# Mutating a minibinder against a Holliday junction resolvase

Target, a Holliday junction resolvase from the TACK group: MPNTRYRKGYRFEVRVRKFLEGLGYKVFRSAGSKPLDLIAFSRDRIFFIECKVRVNRSTLKRSGSRIIELARGTNAKPLIAFRDENNKIRFYDPVENREYTIPYIRSIDKYI

Starting binder, 64 residues: DAELEALARRYGPKGARAYAVLVAILDGGKPDAREAREAARFFNEKPWFVEELIRRRAERRRRQ

Predicted structure:
Amino acid sequence: MPNTRYRKGYRFEVRVRKFLEGLGYKVFRSAGSKPLDLIAFSRDRIFFIECKVRVNRSTLKRSGSRIIELARGTNAKPLIAFRDENNKIRFYDPVENREYTIPYIRSIDKYI
Amino acid sequence: DAELEALARRYGPKGARAYAVLVAILDGGKPDAREAREAARFFNEKPWFVEELIRRRAERRRRQ
């Protein structure tokens, strides 16, 4: 039988992908291992996203070293997607150690 | 970055163009909208291609 925790992680990843697509990004699901779960890009932005469905806020500060290294030397911005206490999607910037709001992409810069 | 370029060329001209678009975005450029759309379609058809290029690029930097 599939692990319930594993299924919740997959569903959260799908939610994050749809959220990002609604903001205008082309979103790519990684088939590989952590840390990279999603790649979101437009013409001039790219995010490397790790999805953490169950993470408390204190551990967020210790997270992200691997995805930071993956993005090093590039224009990619590493982010951690998580759920807040109200089941809303939030993003944490592990480089700046603060929350990040992903900008909406105007239609001229979309990739569809 | 010869290894990454060779990987992209295995998928023909579309792969080479998609590689160029990905590198341009990763380096802070703004590729042409048509080229970006074509690259996005190519990535969608080969979902692990972008991941492999990114991972190989990161691995090469660590060895340098």

The site combined a hydrophobic patch on the target's strands (Phe28, Ile39, Phe41, Ile46, Phe48) with nearby Lys26, Leu70 and several polar loops. The binder met it with helices 2, 3 and 4 and the loop after helix 2.

Nothing was measured in a lab; every structure and effect came from computational prediction. Each variant carried mutations in the binder and was compared with the reference, the best design up to that point.

## R55Y

R55Y was predicted to strengthen binding. On helix 4, arginine had only grazed target Ser30, Ser33 and Leu70, whereas tyrosine rested against Leu70. An aromatic ring probably covered that hydrophobic side chain better than a flexible, charged residue could. This variant became the reference.

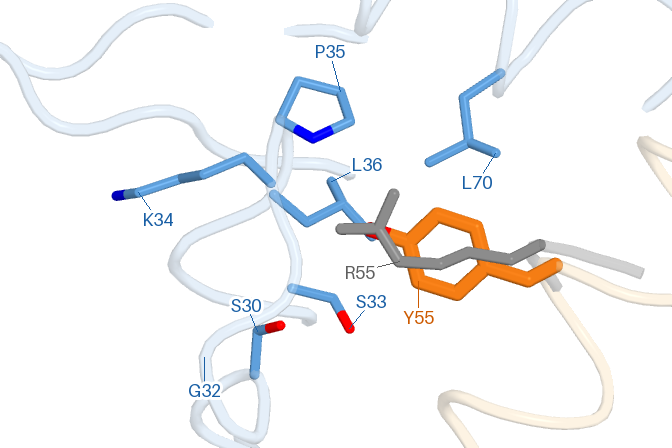
R55Y near target Ser33, Lys34 and Leu70, with the old side chain gray, the new one orange and target residues blue. Only one of the repeated predictions is pictured each time, with dashes for its possible hydrogen bonds; the text follows the consensus of the predictions, so the two can differ.

## E51D

Predicted affinity decreased with E51D. Glutamate on helix 4 had lain against target Ser30 and Ala31, hydrogen bonding to Ser30 and the Ala31 backbone. Aspartate kept the Ser30 bond but traded the Ala31 bond for one to the Gly32 backbone and lost the packing. With charge unchanged, the shorter reach was the likely cause. Glu51 stayed.

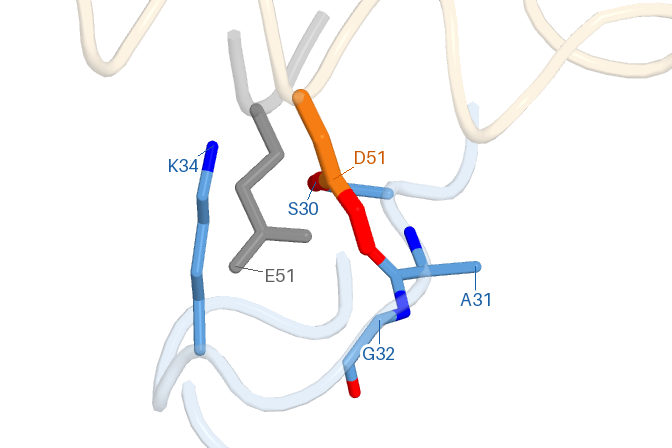
E51D beside target Ser30, Ala31 and Gly32, with the old binder laid onto the new pose.

## A36G/R62K

A36G/R62K was predicted to diminish binding and was dropped. Alanine on helix 3 had contacted target Tyr111, which glycine hardly reached, while lysine on helix 4 made closer contact with target Glu69 than arginine had. Glycine removes nonpolar surface and tends to loosen helices, a plausible cost, though the two mutations were not separated.

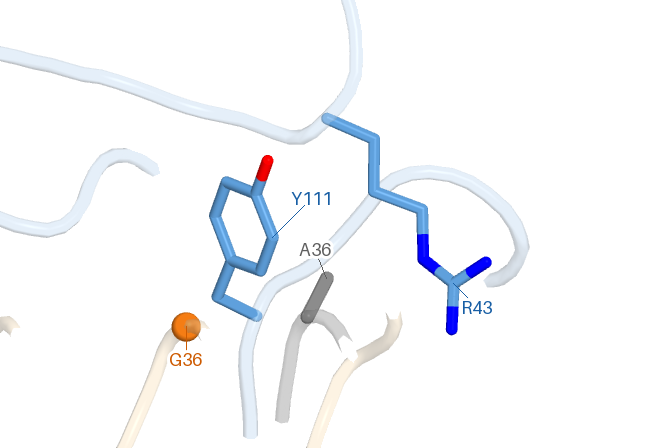
A36G near target Arg43 and Tyr111.

## A36N/Y55N

A36N/Y55N produced a large predicted loss and was discarded. The complex could not be modelled reliably, leaving the new contacts unknown. Small polar amides had replaced the side chains touching target Tyr111 and Leu70, so lost hydrophobic contact at either position may have contributed.

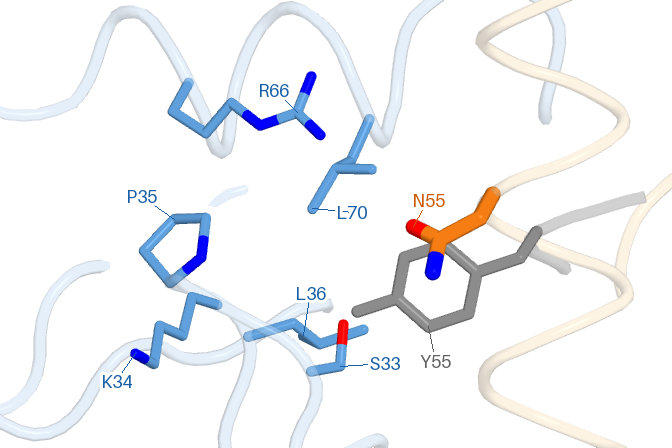
Y55N near target Lys34, Pro35, Leu36 and Leu70.

## E51L/Y55R

E51L/Y55R was predicted to weaken binding, and the binder's placement became uncertain. Leucine could not supply glutamate's hydrogen bonds to target Ser30 and Ala31, and arginine undid the earlier favorable mutation beside target Leu70. The reference was kept.

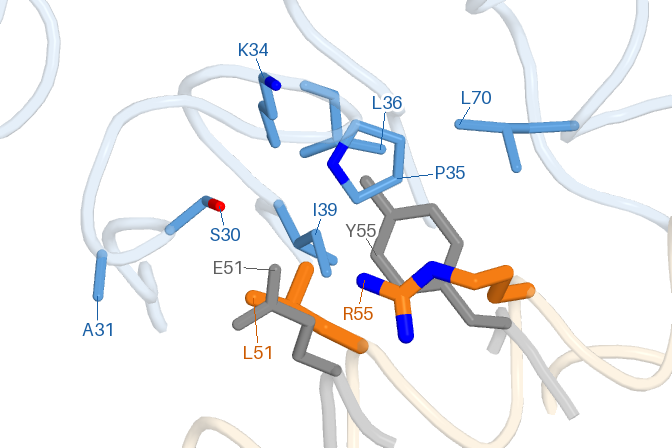
E51L/Y55R near target Ser30, Ala31 and Leu70.

## K30M

Predicted affinity fell sharply with K30M, and no dependable binding mode emerged. This loop lysine had formed salt bridges with target Asp44 and Asp109, despite lying close to the positive Arg43. Methionine is similar in length but neutral, which suggested that the charge mattered here. The mutation was rejected.

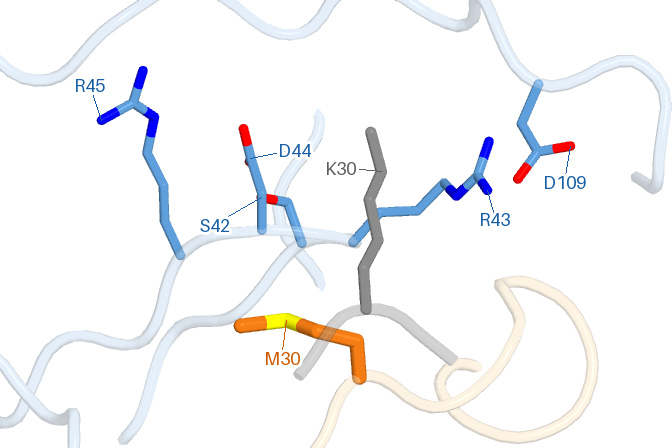
K30M near target Arg43, Asp44 and Asp109.

## I25L/K30R/A36L

I25L/K30R/A36L was predicted to boost binding and became the reference. On helix 2, Leu25 kept isoleucine's contacts with target Phe41 and Ile46 but not Arg43. Arg30 stayed beside target Arg43 and Asp44, preserving the positive charge, although neither salt bridge appeared in this model.

Where alanine had touched target Tyr111, the binder's Leu36 reached target Phe41, Ser42 and Arg43. Better coverage of Phe41 was a plausible source of the gain, but no mutation was isolated. Binder Glu51 and Tyr55 also gained hydrogen bonds to the backbone of target Ser33 and Lys34, respectively.

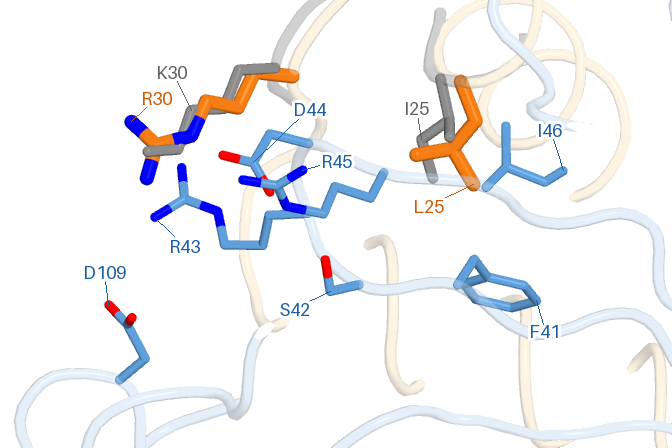
I25L and K30R near target Phe41, Arg43, Asp44 and Ile46.

## A33E/V50S

Predicted affinity increased with A33E/V50S, and both mutations were carried forward. Alanine on helix 3 had made little contact; glutamate formed a salt bridge with target Lys26 and touched Lys110, suiting these basic neighbors. On helix 4, valine had only brushed target Ile39, while serine sat against Phe28. Binder Arg30 also formed a salt bridge with target Asp44. Either mutation could have driven the gain.

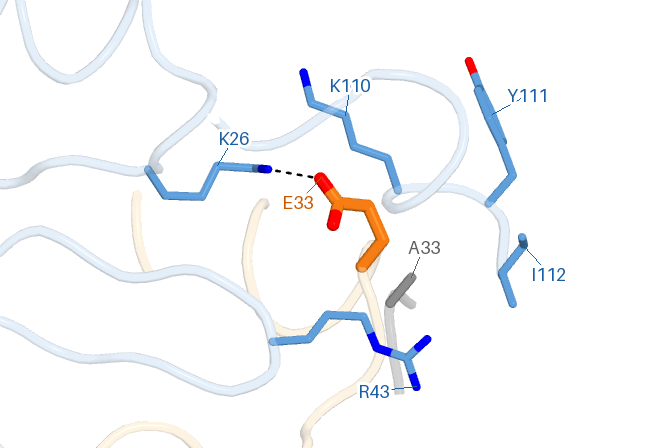
A33E near target Lys26, Arg43 and Lys110.

## L22M/L26I/E33I

L22M/L26I/E33I was predicted to weaken binding greatly, with no trustworthy pose, and was set aside. Binder Leu22 had been marginal to the interface, but its helix 2 neighbor Leu26 had nestled against target Ile46, Phe48 and Thr74, with a backbone hydrogen bond to Asn75. Isoleucine branches nearer the backbone and may have fitted poorly there. E33I also removed the charge that had paired with target Lys26.

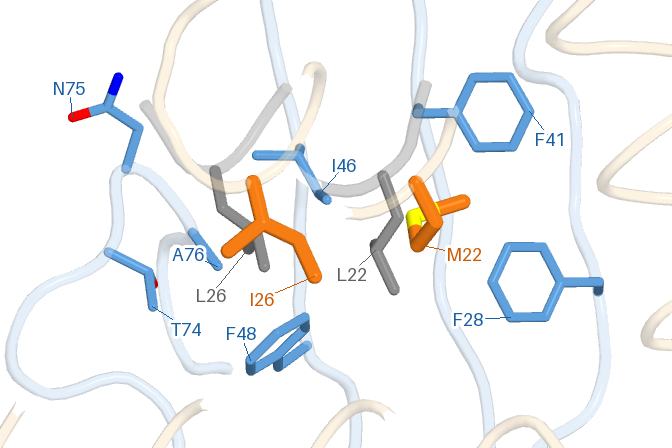
L26I and L22M near target Ile46, Phe48, Thr74 and Asn75.

## G29Y/I54K

A large predicted loss followed G29Y/I54K, leaving the reference unchanged and the variant's contacts unresolved. Ile54 on helix 4 had sat among target Leu36, Ile39 and Phe48, where burying a lysine would probably be costly. Replacing Gly29, which scarcely met target Arg43, with bulky tyrosine could also have strained the binder's loop.

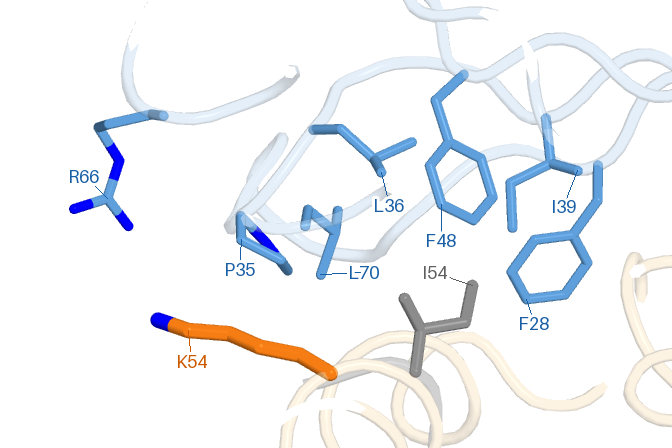
I54K near target Leu36, Ile39 and Phe48.

## L26N/P47Y

L26N/P47Y was predicted to diminish binding severely and was not kept. No convincing complex was obtained. Asparagine put a polar group at the position facing target Ile46 and Phe48, while tyrosine replaced the compact helix 4 proline that had touched target Ala31. Lost hydrophobic contact and crowding were both possible explanations.

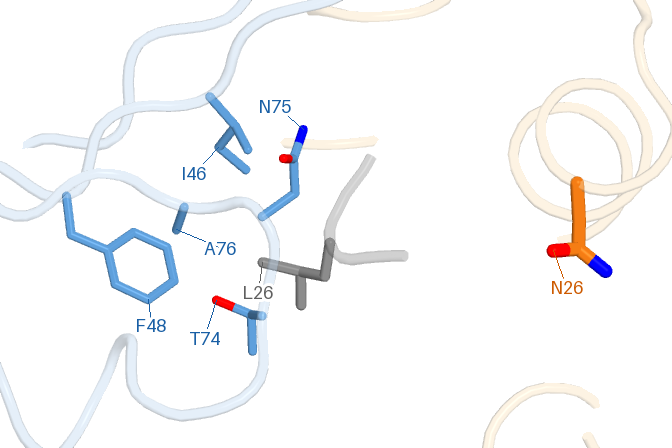
L26N near target Ile46, Phe48 and Thr74, with the variant laid onto the earlier design's pose.

## L26I/P47S/Y55R

Predicted affinity dropped steeply with L26I/P47S/Y55R, which could not be docked with confidence and was abandoned. It altered the contacts of binder Leu26 with target Phe48 and of Pro47 with target Ala31. It also removed Tyr55, which by then touched target Lys34, Pro35 and Leu70 and hydrogen bonded to the target's Leu36 backbone. Both variants containing L26I had fared badly, but always with other mutations present.

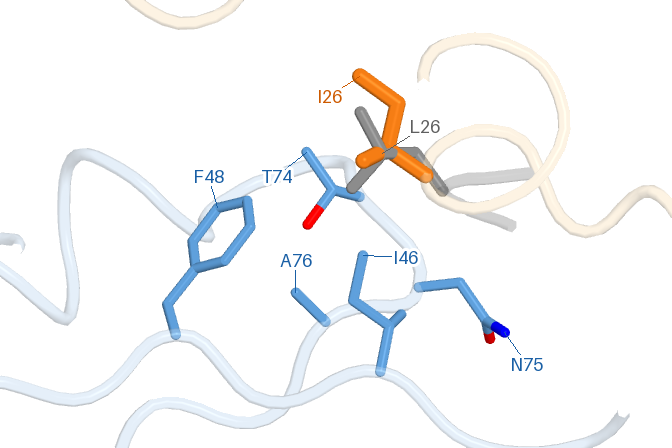
L26I near target Ile46, Phe48, Thr74 and Asn75.

## L36K/E51I/Y55K

L36K/E51I/Y55K brought a large predicted loss and an unreliable pose, so the reference stood. Lysines replaced the binder residues covering target Phe41 and Leu70, adding positive charge at positions close to target Arg43 and Lys34. Isoleucine could not make Glu51's hydrogen bonds to the backbone of target Ala31 and Gly32. Any of the three could have contributed.

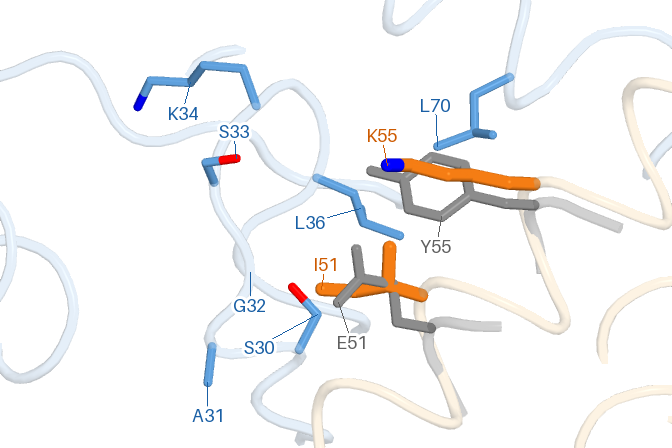
E51I and Y55K near target Ala31, Gly32, Lys34 and Leu70.

## P31R/R37K

P31R/R37K left predicted affinity about the same and was not adopted. In the binder's loop, arginine hydrogen bonded to target Arg43 through its backbone, as proline had, which may explain why so different a side chain was tolerated. On helix 3, lysine retained arginine's charge and its contact with target Lys26.

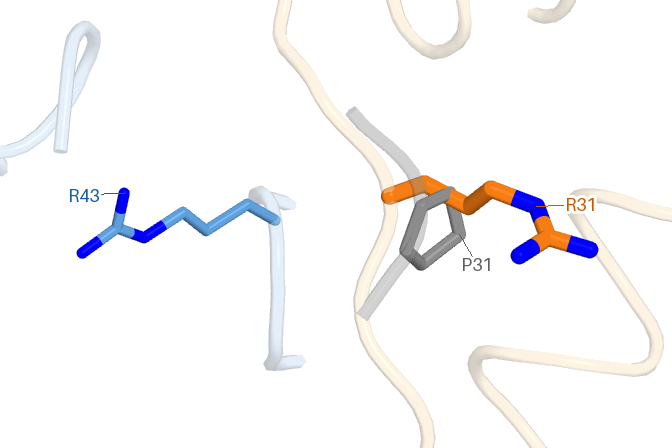
P31R beside target Arg43.

## E33K/F43L

E33K/F43L was predicted to weaken binding substantially and was rejected. Lys33 lost glutamate's salt bridge to target Lys26 and contact with Lys110, and lay against target Arg43 instead, where repulsion was plausible. On helix 3, Leu43 still touched target Phe28, but without phenylalanine's aromatic surface. Their separate contributions remained unknown.

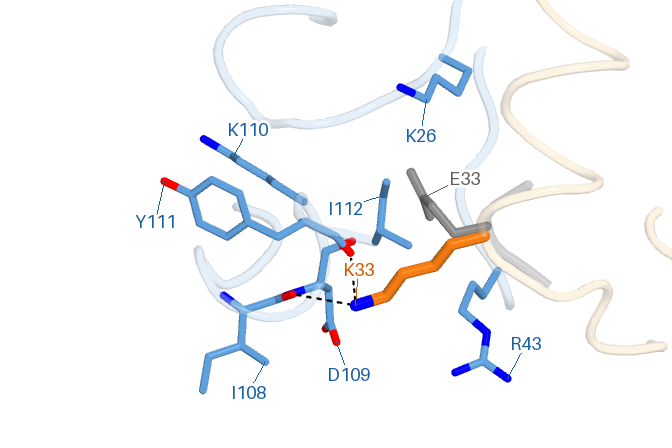
E33K near target Lys26, Arg43 and Lys110.

## R30K/P31R

Predicted binding was essentially unchanged by R30K/P31R, and the reference was retained. Lys30 remained positive and in contact with target Asp44, though without arginine's salt bridge. Arg31 again preserved the backbone bond to target Arg43. Taken with K30M, this suggested that position 30 favored a positive charge, with either basic residue serving.

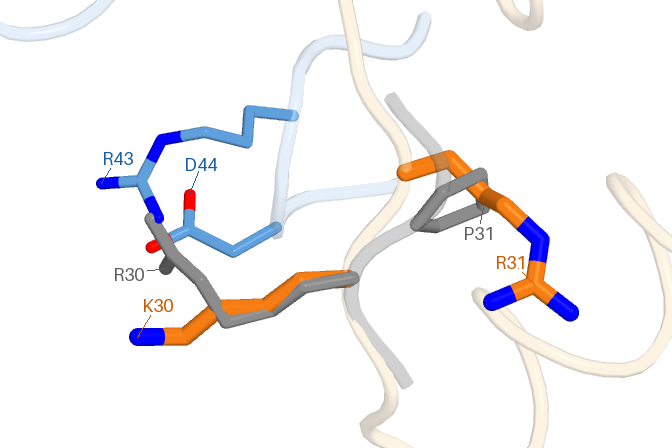
R30K/P31R beside target Arg43 and Asp44.

## L25M/P47F

L25M/P47F was predicted to diminish binding strongly, gave no credible pose and was dropped. Flexible methionine replaced the leucine against target Phe41 and Ile46, and a large ring replaced the proline beside target Ala31. All three variants lacking Pro47 had shown large predicted losses, although none changed it alone.

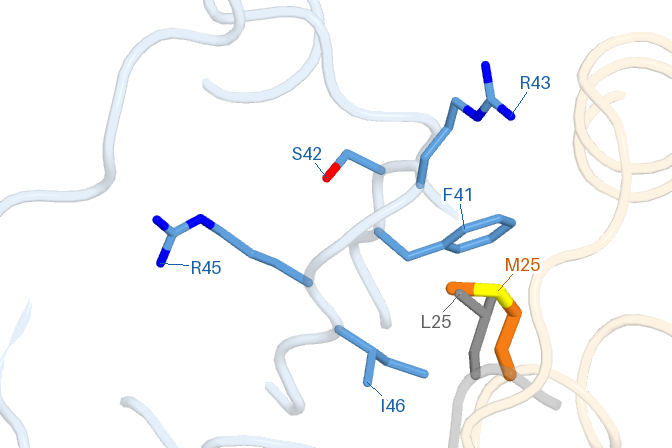
L25M near target Phe41, Arg43 and Ile46.

## E35D/R37D

E35D/R37D was predicted to strengthen binding and became the reference. On helix 3, position 35 made no consistent target contact with either residue. Arg37 had lain against the like-charged target Lys26, whereas aspartate kept that contact and added a salt bridge, taking over from binder Glu33. Binder Leu36 and Ala40 also gained contacts with target Lys26 and Phe41, respectively. The charge reversal was the likelier cause, though it was not tested alone.

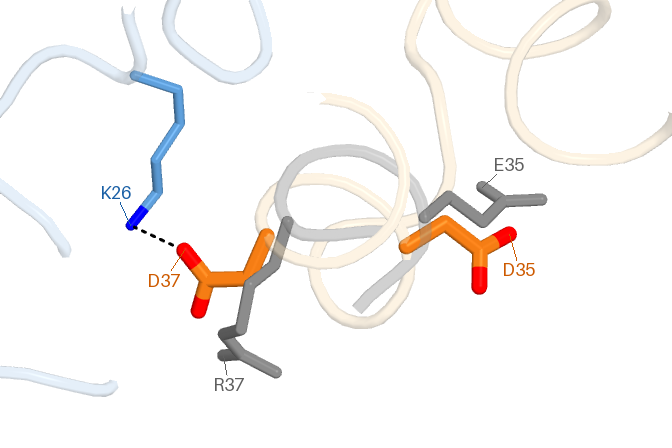
R37D and E35D, shown with target Lys26.

## The final design

The best design overall carried I25L/K30R/A33E/E35D/A36L/R37D/V50S/R55Y. Its interface was modelled with confidence, and its predicted binding was far stronger than that of the starting design.

Final binder: DAELEALARRYGPKGARAYAVLVALLDGGRPDERDLDEAARFFNEKPWFSEELIYRRAERRRRQ

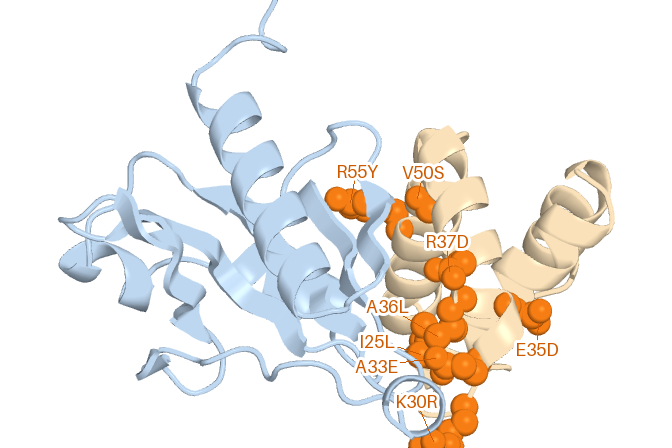
The whole final complex, with the target pale blue, the binder pale orange and side chains that differ from the start as orange spheres.

## What this target wants from a binder

The predictions favored hydrophobic coverage of the target's strands: binder Leu25 and Leu36 on target Phe41, Leu26 and Ile54 on target Phe48, and Phe43, with the small Ser50, on target Phe28. Compact Pro47 sat by target Ala31. Support for these choices came from contacts and combined mutations, so their individual importance remained uncertain.

Single mutations gave clearer evidence at three binder positions. Position 55 favored tyrosine over arginine against target Leu70. Position 51 favored glutamate over the shorter aspartate for hydrogen bonding to the target loop around Ala31. Position 30, near target Asp44, favored lysine over neutral methionine, and arginine appeared to serve too. Combined mutations also pointed to acidic residues at 33 and 37, near target Lys26 and Arg43, while position 31 tolerated proline or arginine with its backbone bond intact.

The predictions argued against polar or charged residues at binder positions 26, 36 and 54, and against lysine at 33. Isoleucine at 26, glycine at 36, replacement of Pro47 and hydrophobic residues at 51 also warranted caution, though each appeared only alongside other mutations.